Biochemist: What surface does the binder cover on this target, the sucrose-phosphatase C-terminal domain-containing protein from Halobacteriales?

Target: MPLRLALDGWDMVTPSACRAEINALHEFFVAWFDGSVPRRKLSRLERALAPEFEMVTTEGERVDHAALVDGLAESYGRTEGESFDIEVRDVEALGLFEDHAVVRYEEWQRRGEEDTGRVSMALFRGDADAPEGVVWVTLQETALEG

Starting minibinder: ESLALRILFALRSQARRLIARGDFEYADIFVNAFKRIRRAAERGASDEELLRMLSDFKREAERARREMERRRQ

Folding the sequences together gives this model.
Amino acid sequence: MPLRLALDGWDMVTPSACRAEINALHEFFVAWFDGSVPRRKLSRLERALAPEFEMVTTEGERVDHAALVDGLAESYGRTEGESFDIEVRDVEALGLFEDHAVVRYEEWQRRGEEDTGRVSMALFRGDADAPEGVVWVTLQETALEG
Amino acid sequence: ESLALRILFALRSQARRLIARGDFEYADIFVNAFKRIRRAAERGASDEELLRMLSDFKREAERARREMERRRQ
């Protein structure tokens, strides 16, 4: 009997995989907005999102998979020639549920001399084909006072 | 049952207990060891290699446990 069958294909999502994805995606966003990665790399976002992905922005807007991908495509190079950076802070797993994880983290954006922060809660699902082995399923962002 | 299955059942069981307690960072180490050892076993690793991997995991887990106790103090 193959080991996969004996173990029911057990496939646990880990905090370390989620942390890696959060960090990698935000580094990708910085490079994308700076125009320093090829446009074909939009696929990095596409591969990281569950088909049913949806988020709520700090403005209360609901953004689905297609809208996020289209919005990122339209934003290529938007900070070229500007000082822009994203710092991820305080990544904390709040729950692990077999193939899903709930993770909270902070995202701090510096644009010129302006700092803006948000705290985010994300739901991840394990996916071996994803860049870091997890896909984003749901994201809720809440603005922090600067 | 094979050595591989005995190791993998034990790692899964311990990881599930740690998750139920909310020890997610410690559980992370057990889950990753489970995945590494499963992959090796699927490729036909010998019992000797699996025991070496288990020994490496035990050292990793002990270091992590000590670190977690230090941070709580």

Structural biologist: Its first two helices cover the target's helix around L3 and L7, the loop from D8 to T14, the next helix at P15 and S16, and the strand from A93 to L96. All structures and binding effects here are computed, not measured.

Biochemist: Binder F9, in helix 1, rests against target L7. With F9->L, would the complex be more or less stable?

Structural biologist: More stable, by prediction, so this becomes the parent, the design that further mutations build on. Leucine still meets target L7, which binder L5 and R12 now lean on too. Binder L8 reaches target L3, though binder D28 loses its hydrogen bond to target T14. The smaller side chain probably lets the helix settle closer.

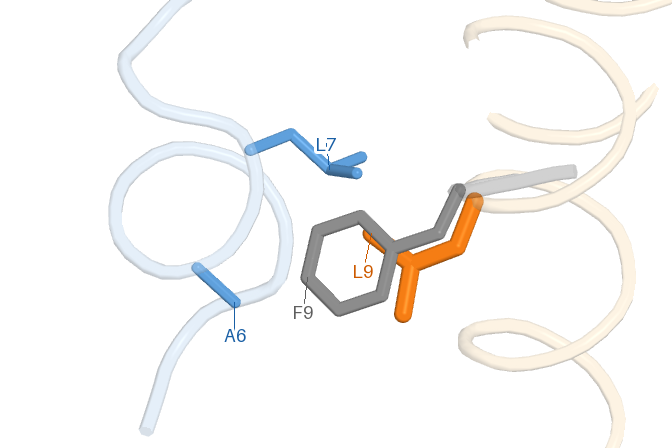
Binder F9->L beside target A6 and L7, with the old side chain gray, the new one orange and target residues blue. In every panel, a dashed line is a polar contact in that particular model; only those that persist from model to model count as bonds in the text.

Biochemist: Binder L8 touches target L3 and L7, while K35, in helix 2, forms a salt bridge with target D11 and a hydrogen bond to the target's M12 backbone. After L8->Y and K35->W, does binding go down?

Structural biologist: Yes, predicted binding falls sharply, with no reliable placement of the binder. Tyrosine may crowd the leucines, and tryptophan cannot make the salt bridge, but either mutation could be responsible.

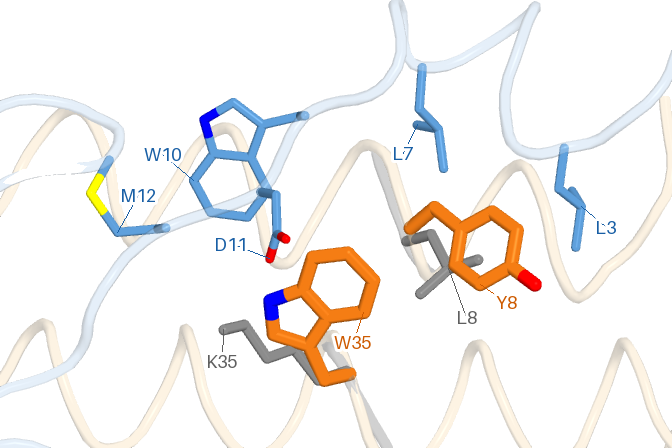
L8->Y and K35->W, overlaid on the parent's pose, near target L3, L7, W10, D11 and M12.

Biochemist: Judge L8->D, at that same leucine contact, with A41->F, where helix 2 just grazes target L3. Does binding drop?

Structural biologist: Yes, it is predicted to drop steeply, and the binding geometry becomes uncertain. Burying a carboxylate against leucines should be costly, although the added bulk at 41 may also matter.

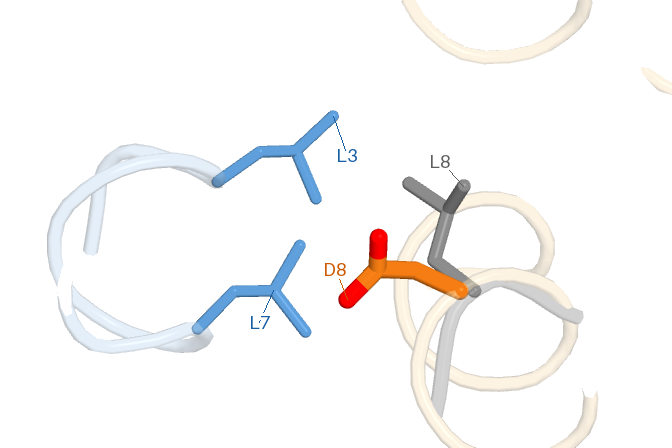
L8->D, overlaid on the parent's pose, beside target L3 and L7.

Biochemist: Binder R12, in helix 1, hydrogen-bonds to the backbone of target L7 and lies against L7 and W10. Does R12->L make the binder stick better?

Structural biologist: No, modelled binding is far worse, without a trustworthy pose. Arginine offers a long hydrocarbon stem and a hydrogen-bonding tip, and leucine probably cannot replace that combination.

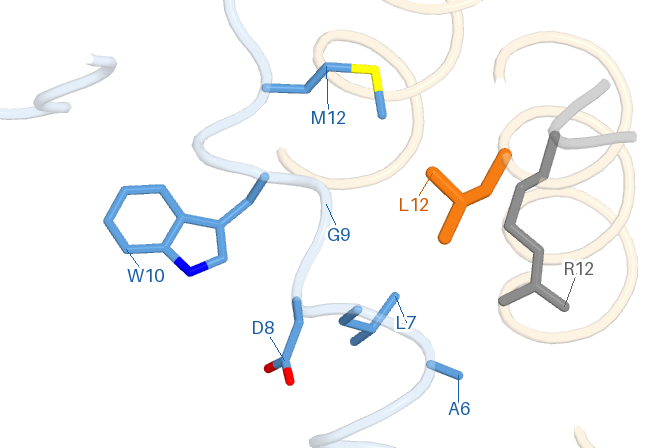
R12->L near target L7, D8, W10 and M12.

Biochemist: Binder E25, in helix 2, starts out salt-bridged to target R19. What is the expected outcome of E25->D with K35->G, at the lysine that holds target D11 and M12?

Structural biologist: Probably much diminished binding, and no dependable arrangement emerges. Aspartate has a shorter reach, while glycine removes the lysine's contacts and tends to loosen helices. Their effects cannot be separated here.

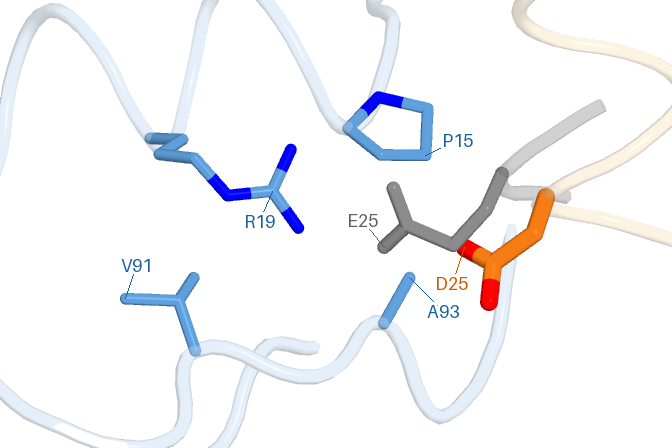
E25->D near target P15, R19, V91 and A93.

Biochemist: Binder L5, early in helix 1, nestles against target L3, A6 and L7. Would L5->M make the complex more or less stable?

Structural biologist: Much less stable, in the prediction. Methionine keeps target L3 and L7 but loses A6, and binder R12 stops resting against L7. Leucine's branched shape may fill this spot better, though the contacts hardly explain so large a loss.

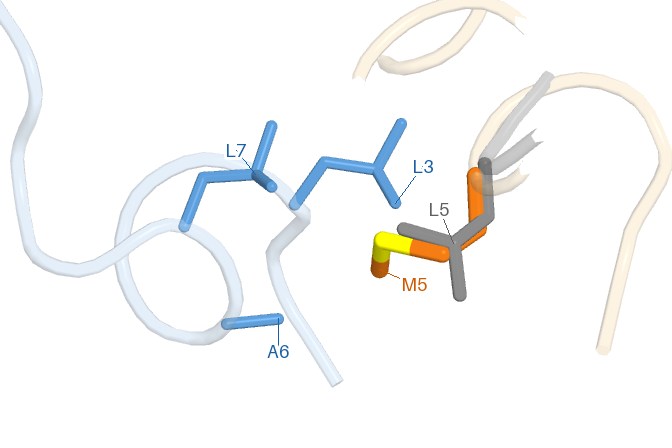
L5->M beside target L3, A6 and L7.

Biochemist: The parent's L9 sits against target L7. After L9->I, does binding go down?

Structural biologist: Yes, computed binding goes down. Isoleucine only brushes target L7, and binder R12 again loses its side-on contact there. Branching next to the backbone probably suits this space poorly, so leucine beats both its isomer and the larger phenylalanine.

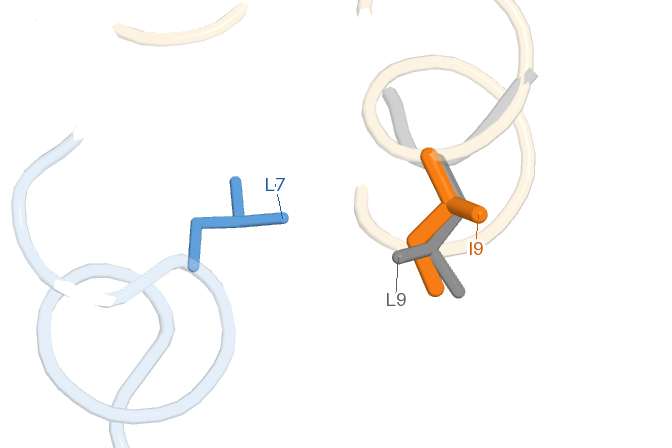
L9->I beside target L7.

Biochemist: Judge R12->Y, at the arginine that engages target W10 and the L7 backbone. Does binding drop?

Structural biologist: Yes, the predicted drop is large, and the binder finds no convincing position. Tyrosine can donate a hydrogen bond, but from a rigid ring. Together with the leucine result, this suggests the site needs arginine's flexible reach and charged tip.

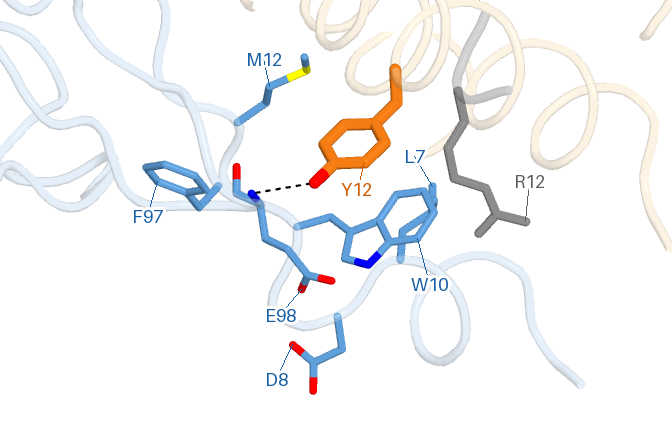
R12->Y near target L7, D8, W10, M12 and E98.

Biochemist: Binder V31, in helix 2, touches target W10, M12 and T14. Does V31->L make it stick better?

Structural biologist: Yes, predicted binding improves, and this is the new parent. Leucine keeps the same partners, probably filling the space against the loop more fully, and it favors helices more than valine does. Binder R16 gains contact with target W10 and binder K35 with target T14, while binder A15 and I19 lose target W10 and M12, respectively.

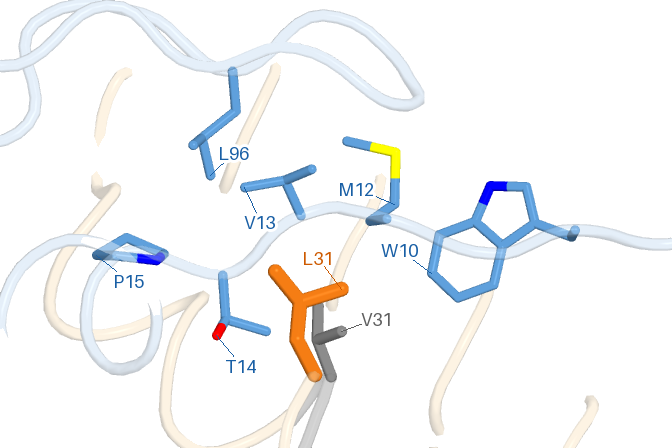
V31->L beside target W10, M12, T14 and L96.

Biochemist: So binder R16, in helix 1, now leans on target W10. What is the expected outcome of R16->L?

Structural biologist: Probably unchanged binding, so the parent keeps arginine. Leucine also meets target W10, which suggests that nonpolar contact matters more than charge at this position.

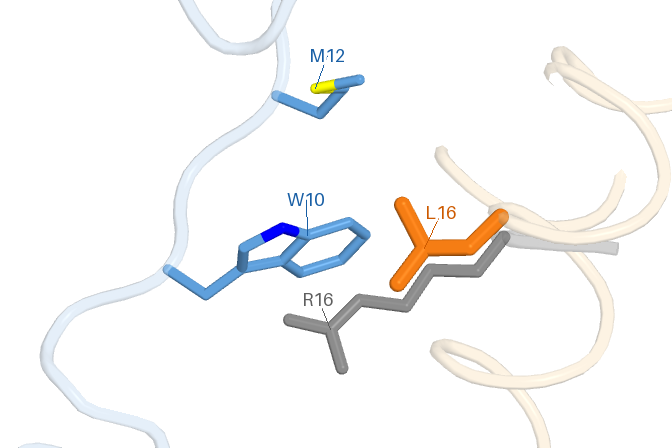
R16->L near target W10 and M12.

Biochemist: In helix 2, F24 covers the target strand from A93 to L96, and R38 bonds to the target's W10 backbone and forms a salt bridge with its D11. With F24->Y and R38->Y, would the complex be more or less stable?

Structural biologist: More stable, as modelled, and both mutations pass into the parent. Y24 covers the same strand, while Y38 trades the polar bonds for contact with target L3, R4 and L7. Rings plausibly suit both surfaces, but this variant cannot assign the gain to either.

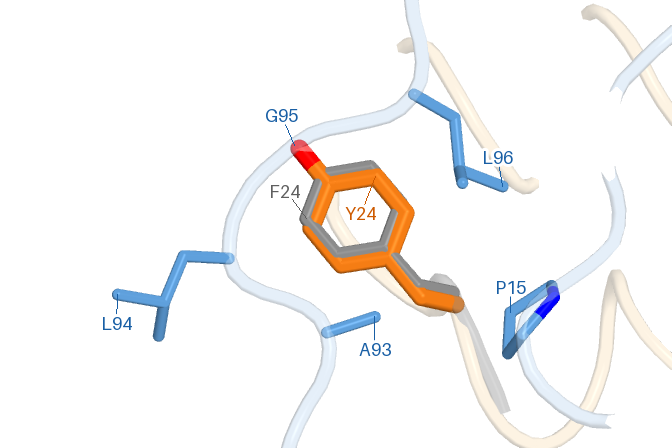
F24->Y beside target P15, A93, L94, G95 and L96.

Biochemist: Binder F34, in helix 2, lies against target L7 and W10, and A41 skims target L3. After F34->W and A41->W, does binding go down?

Structural biologist: Yes, it is predicted to weaken. W34 keeps the same partners and W41 presses on target L3, but binder L5 loses target L7. The extra bulk at either position may nudge helix 1 away.

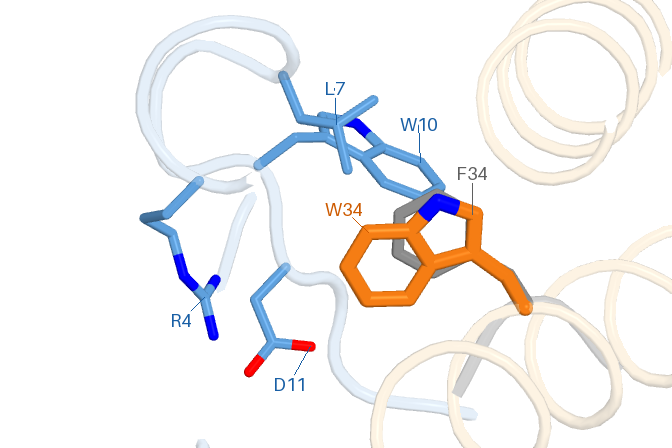
F34->W beside target R4, L7, W10 and D11.

Biochemist: Judge Y38->R, at the ring touching target L3, R4 and L7, with L51->E, in helix 3 and lacking any consistent target contact. Does binding drop?

Structural biologist: No, predicted binding holds steady, and the parent stays. Arginine recovers its bonds to target D11 and the W10 backbone, while E51 remains off the interface. Position 38 seems to work through either polar bonds or ring contact. That hints that Y24 supplied the earlier gain, though the accompanying L51->E leaves doubt.

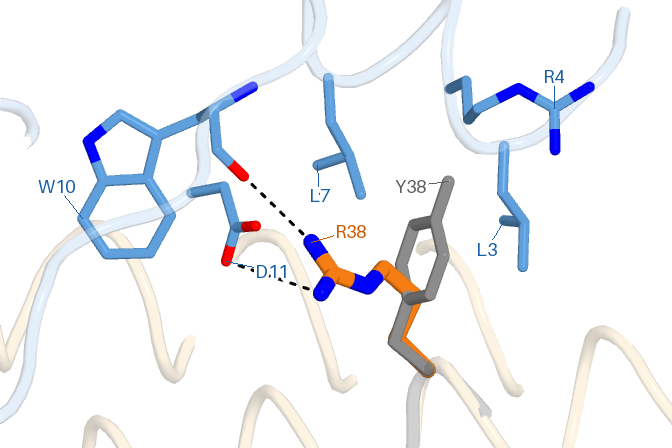
Y38->R near target L3, R4, L7, W10 and D11.

Biochemist: In helix 2, N32 hydrogen-bonds to target S16, and R39 has no lasting partner on the target. Do N32->I and R39->K make the binder stick better?

Structural biologist: No, computed binding stays roughly level, and neither is kept. Isoleucine only grazes target T14 and S16, and lysine stays clear. The lost hydrogen bond may be worth little, since water can supply a similar one.

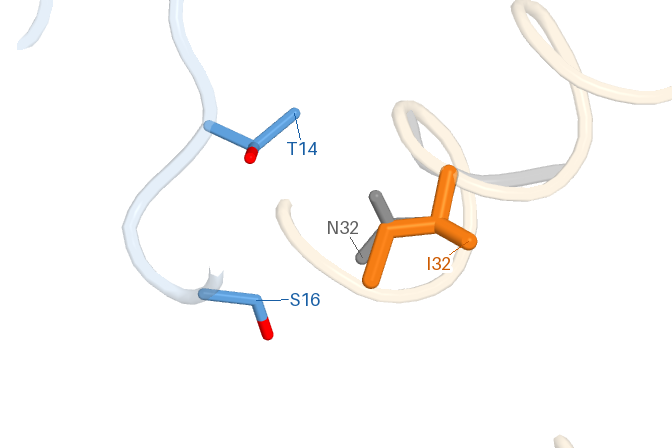
N32->I beside target T14 and S16.

Biochemist: Binder A33 is in helix 2, without a regular target contact. What is the expected outcome of A33->G?

Structural biologist: Probably unchanged binding, so alanine stays. Glycine adds no contact, and the helix apparently tolerates the extra flexibility.

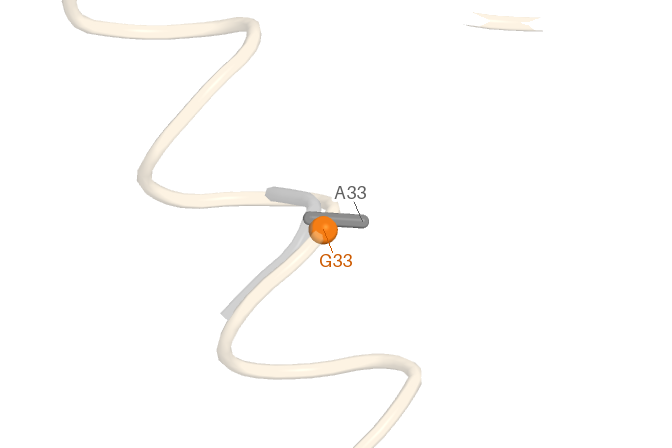
A33->G, with no target residue close enough to draw.

Biochemist: Binder R65, in helix 3, is also off the interface. Would R65->K make the complex more or less stable?

Structural biologist: About equally stable, by prediction, and the parent is retained. Lysine preserves the charge and likewise leaves the target alone, so the interface presumably sees no difference.

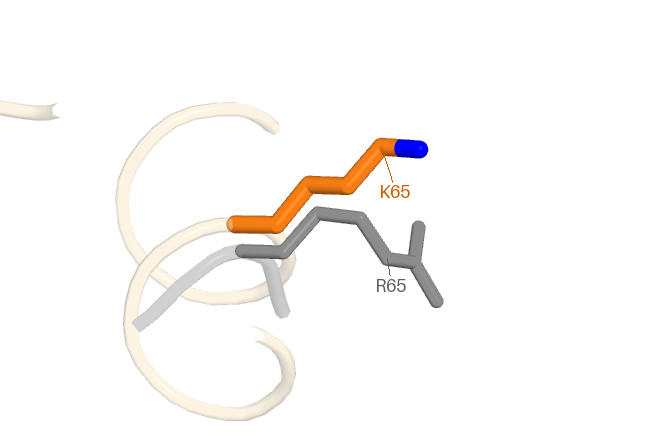
R65->K, with no target residue near enough to show.

Biochemist: Binder F34 meets target L7 and W10, and K35 engages target D11, M12 and T14. After F34->M and K35->R, does binding go down?

Structural biologist: Yes, modelled binding goes down. Methionine keeps only target W10. R35 touches W10 and bonds to the target's D11 and M12 backbone, without the salt bridge. Binder R12 leaves target W10 and the L7 backbone for target D8, which binder R16 also engages, and binder L5 loses target L7. The new polar bonds apparently cannot repay the weakened grip around L7, whichever mutation causes it.

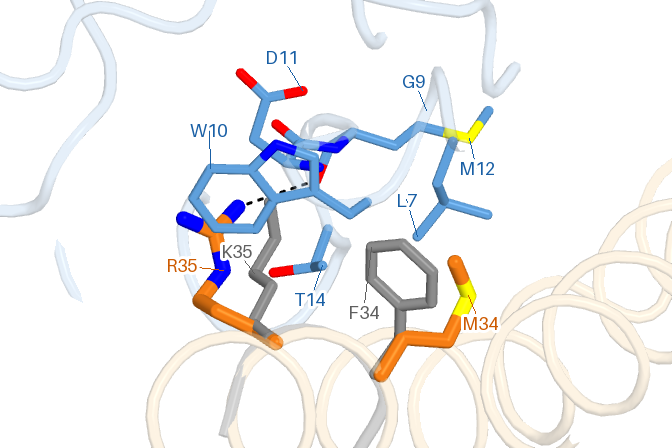
F34->M and K35->R near target L7, W10, D11, M12 and T14.

Biochemist: Which design comes out best overall?

Structural biologist: The one carrying F9->L, V31->L, F24->Y and R38->Y. It is predicted to bind far better than the start, with a confidently modelled interface.

Final minibinder: ESLALRILLALRSQARRLIARGDYEYADIFLNAFKRIYRAAERGASDEELLRMLSDFKREAERARREMERRRQ

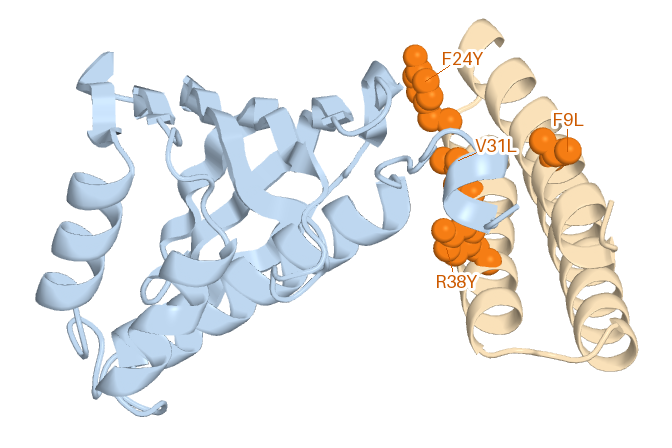
The final complex, with the target pale blue, the binder pale orange and side chains that differ from the start as orange spheres.

Biochemist: What does this target want from a binder?

Structural biologist: The predictions favor a close nonpolar fit around target L3, L7 and W10, with leucines at binder positions 5, 9 and 31, and arginine at 12 reaching the target's L7 backbone. They also support keeping binder L8, F34 and K35, the last paired with target D11, though these change only alongside other mutations. An aromatic ring at 24, probably tyrosine, suits the target strand, and binder D28 holds target S16 in the final model. Binder positions 16, 32 and 38 appear more forgiving, as do the sampled sites off the interface.

The predictions argue against replacing binder R12 with leucine or tyrosine, against methionine at 5 or isoleucine at 9, and, less certainly, against adding bulk or negative charge beside the target's L3 and L7.